Nanobody mutations against the nucleoside diphosphate kinase regulator

Target, the nucleoside diphosphate kinase regulator from Pseudomonadota: MRERNYPEMPEIIVSQQDQQRLTVLAMDALNRSPDVASELIAEMERARVVPTVPSSVVRMGSIVTYRADDGRERRVQLVFPGQADIGSGKISILTPIGTALIGLSEGQSIAWTARDGTERHLTVLKVEDPPEEFDDANGPSAD

Starting nanobody binder, numbered sequentially along the chain: EVQLVESGGGLVQAGGSLRLSCVASGITISNDVMAWYRQPPGNERDWVATIVGPRAYVADSVKGRFTVSRDNAKNTLYLQMNSLEPEDTATYYCWDHPYKIWGQGTLVTVSS

The predicted pose of the binder on its target:
């Protein structure tokens, strides 16, 4: 598999809570968004689970500055699907970019596949803590 | 040259069992995230099951009745369907995530 053999597959770090709830969220999305949902499940399966995620690591609610292949820097907030708002820079975890960002540390790069099948890359430049108004309680429920 | 070919569908009475096969050629599927989906007549496609490494996930509607597995030596994904109900009538599709390819589907019809 072409993408899985090159060095752009960095180790990602997540909490146990996020691994579990993002897996459930992805399962619920498999009908509508099979590509992105399957990628999120795969990322959660390979992630290193830690008790406390460092502040330099992208987590739900993080404000992330990244550089894309076009050399442009973008600043976005990673949110749950119901919280997405492109106009205010809030991107859903259930997007190709959102799924690529989760669990990355500052300085890491990852390959991701755009919706048109094109391979692209991004590099995380800066991770800021979730703002206090971020509603983490709106994540998926686990039974 | 990459293909997924489903087989094993057919007509079965309610309460019966079927095993679907999805044979991959042109790729090795041993570590791929793969899935089964189904499309009932006149309805949208529904997720059925996903396999990720050693773990399997199944939709609530088929939990306890359907099992997904993989035989790496035969490069084949399976869906074991037990206790079939008329609501399971659909065309079943195999999907490989890394290559983003679908098979052509195999029709399962469950009669009363």
């Amino acid at each position: 598999m072409r993408e899985r053999n090159y060095p752009e597959m960095p180790e990602i770090i997540v909490s146990q809570q996020d691994q579990q709830r993002l897996t459930v969220l992805a399962m619920d999305a498999l009908n509508r968004s099979p590509d992105v949902a399957s990628e999120l499940i795969a990322e959660m399966e390979r992630a290193r689970v830690v008790p406390t995620v460092p502040s330099s690591v992208v987590r739900m609610g993080s404000i992330v500055t990244y550089r894309a292949d076009d050399g442009r820097e973008r600043r976005v907030q990673l949110v749950f699907p119901g919280q997405a708002d492109i106009g205010s820079g809030k991107i859903s975890i259930l997007t190709p970019i959102g799924t690529a960002l989760i669990g990355l540390s500052e300085g890491q790069s990852i390959a991701w596949t755009a919706r048109d099948g094109t391979e692209r890359h991004l590099t995380v430049l800066k991770v800021e803590d979730p703002p206090e108004e971020f509603d983490d309680a709106n994540g998926p429920s686990a039974d | 040259e990459v293909q997924l070919v489903e087989s094993g569908g057919g007509l079965v009475q309610a309460g019966g069992s079927l095993r679907l096969s999805c044979v991959a050629s042109g790729i090795t599927i041993s570590n791929d995230v793969m899935a089964w989906y189904r499309q009932p007549p006149g309805n949208e496609r529904d997720w059925v099951a996903t396999i990720v490494g050693p773990r399997a996930y199944v939709a609530d509607s088929v939990k306890g009745r359907f099992t997904v597995s993989r035989d790496n030596a035969k490069n084949t994904l399976y869906l074991q369907m037990n206790s079939l109900e008329p609501e399971d009538t659909a065309t079943y599709y195999c999907w490989d995530h890394p290559y983003k390819i679908w098979g052509q589907g195999t029709l399962v019809t469950v009669s009363s």

All structures and changes in binding here come from a computational model that assesses predicted interfaces, and none is measured.

Mutant 1. N31G, in the binder's CDR1, leaves predicted affinity about the same. Neither asparagine nor glycine keeps a lasting contact with the target, so removing the side chain appears to cost little. The starting design remains the parent.

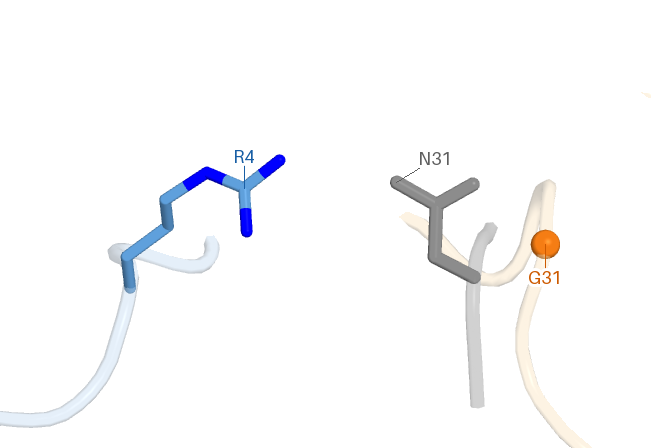
Binder N31G near target R4, with the old side chain in gray, the new in orange and the target in blue. Each close-up shows one of several predicted models, with close polar atoms joined by dashes; the discussion ignores those that don't recur across predictions.

Mutant 2. V33S, in CDR1, is disfavored by the calculation. Serine lies against target A42 as valine does, while binder T28 gains contact with target E3 and binder T50 hydrogen bonds to target S38. A smaller, polar side chain probably covers this helical surface less well than valine. V33 stays.

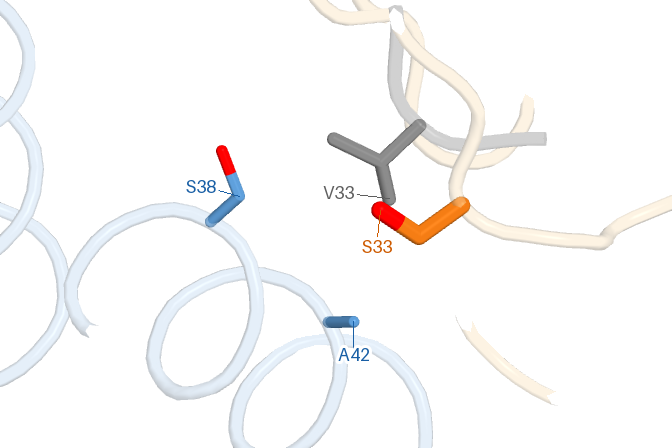
Binder V33S with target S38 and A42.

Mutant 3. P98L and Y99W together, in CDR3, are expected to hurt. In the parent, P98 grazes target R4 and Y99 rests on target M1. In the mutant, both new side chains meet target Y6, and W99 also reaches target P7. The binder shifts, adding framework contacts with target N31, D35 and S38. The larger side chains may fit only in a poorer arrangement, but their effects cannot be separated. Neither is kept.

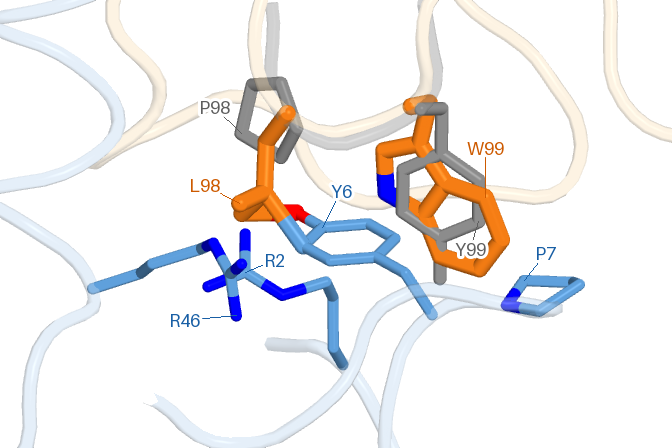
Binder P98L and Y99W with target R2, Y6, P7 and R46, the parent overlaid on the mutant's pose.

Mutant 4. With Y99D, in CDR3, predicted affinity rises. Tyrosine's packing against target M1 is lost and aspartate finds no consistent partner, so the contacts do not explain the gain. A negative charge may suit the target's N-terminal stretch, which carries R2 and R4. This mutant becomes the parent.

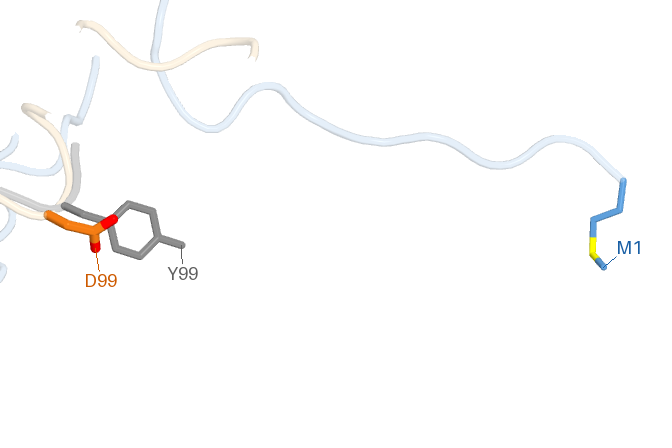
Binder Y99D with target M1.

Mutant 5. N31R, in CDR1, makes the nanobody more likely to bind, by the model. Where asparagine has no regular partner, arginine lies against target Y6, and binder V33 also picks up target S38. Arginine's long chain and flat, charged tip suit an aromatic ring, plausibly supplying a reach that asparagine and glycine lack. N31R joins Y99D in the parent.

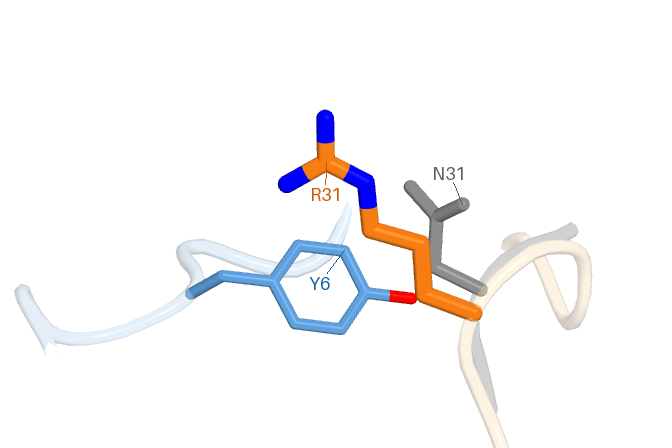
Binder N31R with target Y6.

Mutant 6. G26E in CDR1 with Y57E in CDR2 is strongly disfavored by the calculation. Binder G26 brushes target M1 and R2, whereas E26 holds no contact. Binder Y57 covers target T23 and M27, whereas E57 meets target L30 instead. The packing of binder R31 on target Y6 and the backbone hydrogen bond from binder W47 to target N31 are among the other losses. Replacing a ring with a charge on a largely nonpolar patch is a plausible cause, though G26E may contribute. Both are dropped.

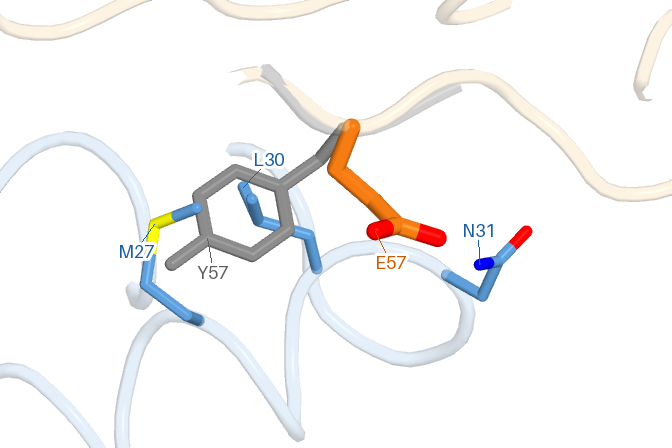
Binder Y57E with target M27, L30 and N31, the parent overlaid on the mutant's pose.

Mutant 7. S30F, in CDR1, is expected to make little difference. Phenylalanine, like serine, only skims target Y6, so the added ring seems to bury little surface. Binder T28 gains packing with target M1 and a backbone hydrogen bond with target R2, without evident net benefit. The parent keeps S30.

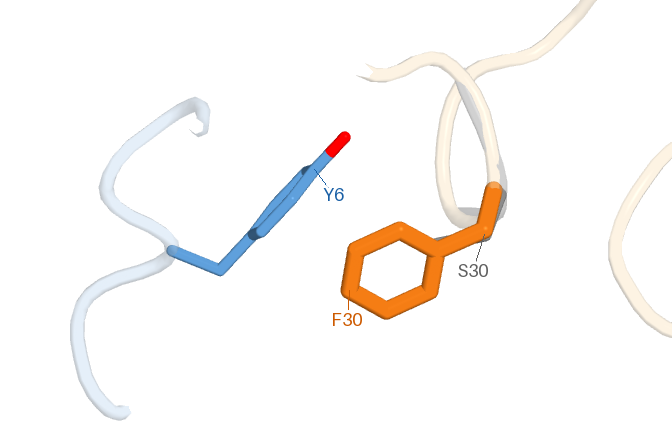
Binder S30F with target Y6.

Mutant 8. With W95R and D99F, both in CDR3, predicted affinity falls sharply. In the parent, W95 spreads over target P34, D35 and S38, and D99 now forms a salt bridge with target R4. The mutant docks differently, with R95 pairing with target E39 and F99 against target Y6. These contacts apparently cannot replace the broad ring and the original charge pair, though neither mutation can be blamed alone. The parent is unchanged.

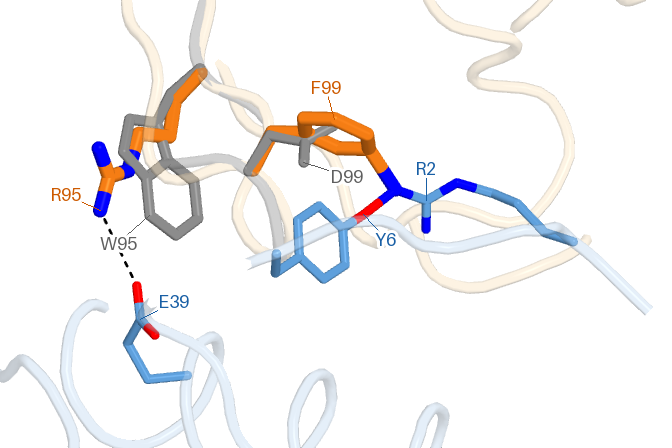
Binder W95R and D99F with target R2, Y6 and E39, the parent overlaid on the mutant's pose.

Mutant 9. Y57F, in CDR2, is about as likely to bind as the parent, by the model. Both rings sit on target T23 and M27, which suggests that the ring does the work and the hydroxyl is dispensable. The parent retains Y57.

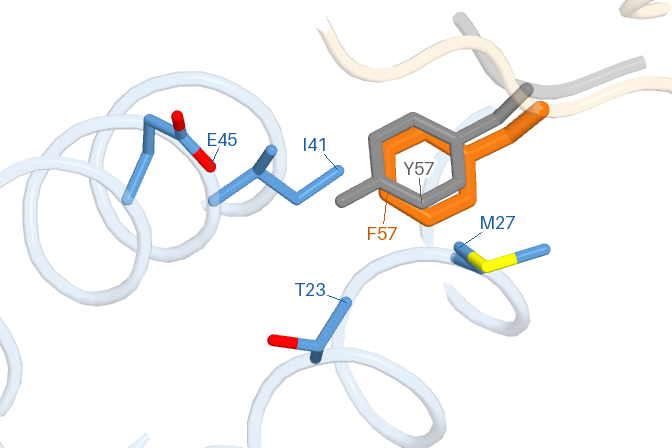
Binder Y57F with target T23, M27, I41 and E45.

Mutant 10. V33A, in CDR1, is expected to give a much weaker binder. Valine contacts target S38 in this parent, while alanine contacts target A42. Binder Y37 also loses its packing with target L30, as does binder W95 with target P34. Since serine is disfavored too, valine's branched bulk may support the neighboring contacts. V33 is retained.

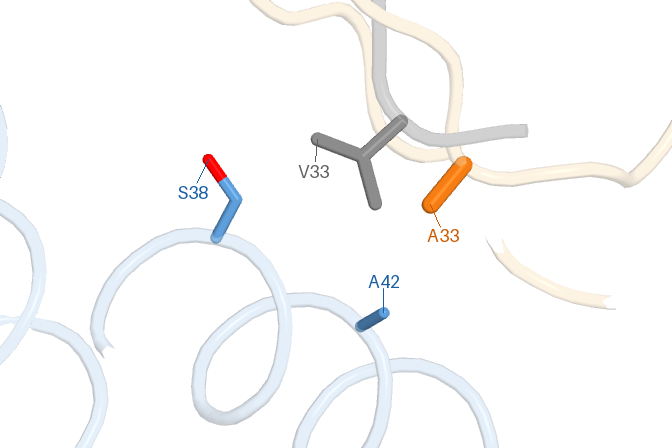
Binder V33A with target S38 and A42.

Mutant 11. The calculation favors V58F, in CDR2. Valine has no lasting contact, and phenylalanine only just reaches target M27. Farther away, binder I27 meets target R2, and binder T28 gains packing with target M1 and a backbone hydrogen bond with R2. Binder V33 and Y37 lose their packing with target S38 and L30, respectively. The benefit may be indirect, but the same T28 contacts bring no gain in mutant 7, so the cause is unclear. V58F is carried into the parent.

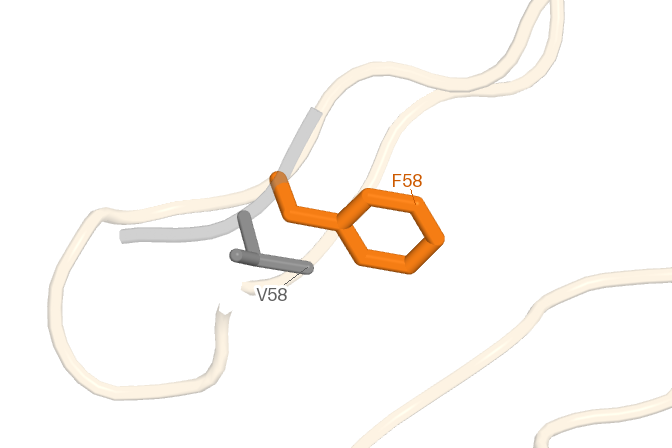
Binder V58F, with no target residue near enough to draw.

Mutant 12. R31G with D32N, in CDR1, is expected to hurt badly. The parent's R31 and D32 both pack against and hydrogen bond to target Y6, and D32 forms a salt bridge with target R4. Neither replacement holds on to the target, and binder I27 and T28 lose contacts with R4 as well. Losing arginine's reach and aspartate's charge together probably loosens the loop, with each one's share unknown. Both mutations are discarded.

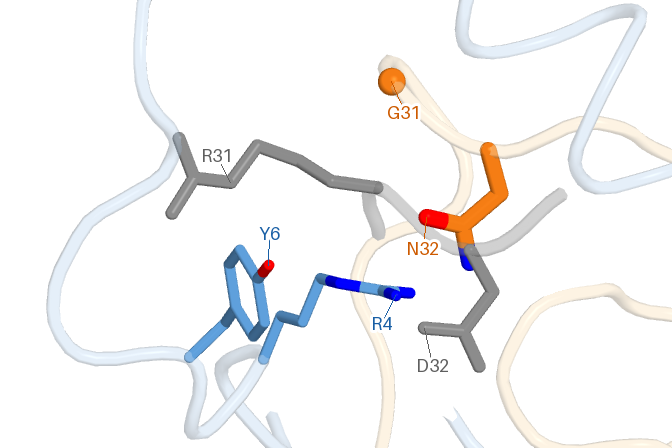
Binder R31G and D32N with target R4 and Y6.

Mutant 13. With P98Y, in CDR3, predicted affinity holds roughly steady. Proline now rests against target R4, and tyrosine keeps that contact while adding target Y6. The contacts do not show why the extra packing brings no gain. P98 stays.

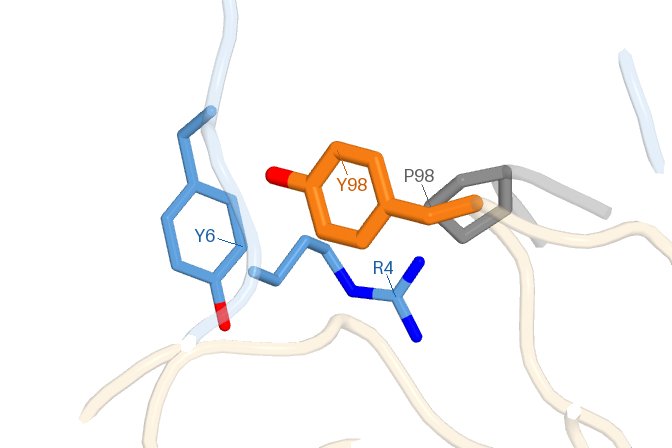
Binder P98Y with target R4 and Y6.

Mutant 14. R31D, in CDR1, is less likely to bind, by the model. Aspartate still touches target Y6, but the backbone hydrogen bond to it disappears, and binder T28 lets go of target M1 and E3. A new salt bridge from binder D99 to target R2 and restored packing of binder Y37 on target L30 do not compensate. The short acidic side chain may seat CDR1 less well. The parent keeps R31.

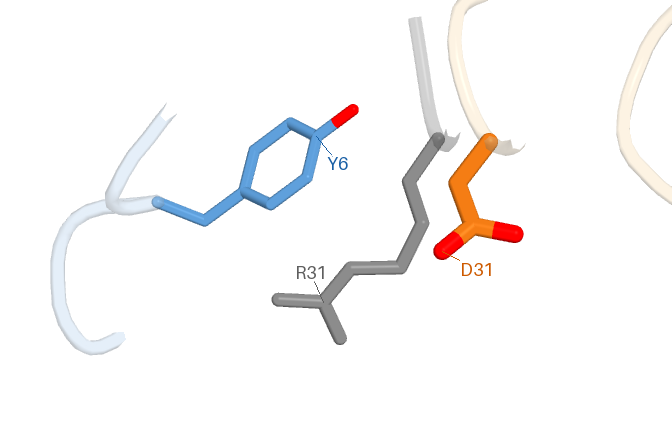
Binder R31D with target Y6.

Mutant 15. A56G with Y57F, in CDR2, is expected to give a stronger binder. Position 56 has no persistent contact before or after. F57 keeps tyrosine's packing with target T23, M27 and I41 but gives up its hydrogen bond to target E45, so the contacts do not account for the gain. Y57F alone is neutral in an earlier parent, which hints that glycine's flexibility helps the ring settle, but A56G is not tested alone. Both are kept.

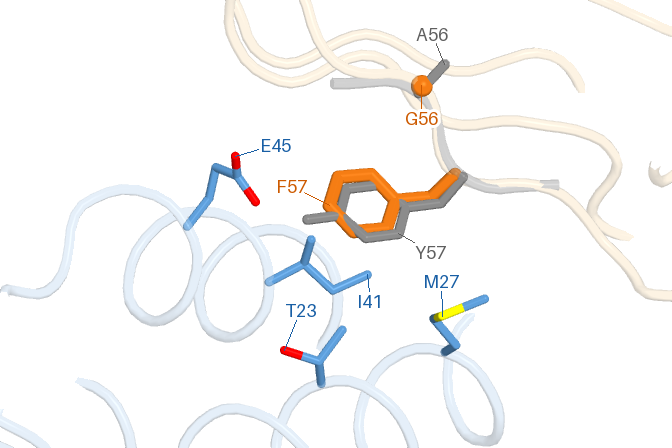
Binder A56G and Y57F with target T23, M27, I41 and E45.

Mutant 15 is the best design overall, carrying N31R, A56G, Y57F, V58F and Y99D. The calculation strongly favors it over the start, and its interface is predicted with confidence.

Final sequence: EVQLVESGGGLVQAGGSLRLSCVASGITISRDVMAWYRQPPGNERDWVATIVGPRGFFADSVKGRFTVSRDNAKNTLYLQMNSLEPEDTATYYCWDHPDKIWGQGTLVTVSS

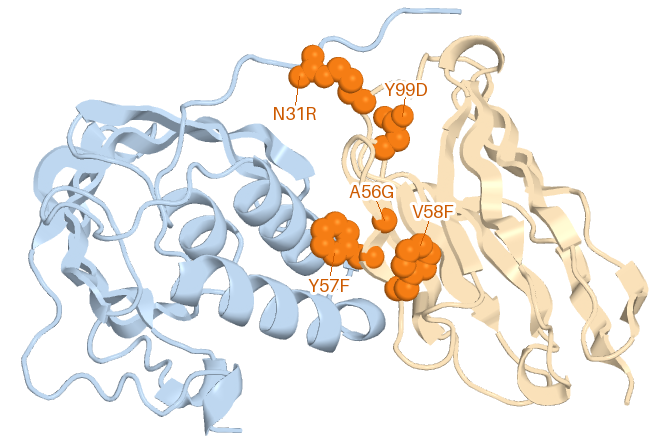
The whole final complex, with the target in pale blue, the binder in pale orange and side chains that differ from the start as orange spheres.

The predictions favor a binder that holds both the target's N-terminal stretch and its helical face. Along the stretch, binder residues 26 to 32 supply backbone hydrogen bonds and packing. Arginine is the preferred residue tried at binder position 31, against target Y6, while acidic binder residues D32, D96 and D99 pair with target R4.

On the helices, the modelled interface relies on aromatic side chains. Binder F57 covers target T23, M27 and I41, and binder W47 covers target M27 and L30. Binder W95 and H97 lie along target P34, D35, S38 and E39. A salt bridge joins binder R55 to target E45, although R55, W47, D96 and H97 are not tested by mutation. The calculation also prefers binder V33, F58 and, together with F57, G56, perhaps as indirect support.

The predictions argue against shrinking binder V33 or placing aspartate at binder position 31. On the evidence of paired mutations only, they also disfavor a charge in place of the ring at binder position 57 or 95, loss of the acid at 32, and a large aromatic at 99. Extra rings at 30 or 98 offer no predicted advantage, and added contacts alone do not mean higher predicted affinity.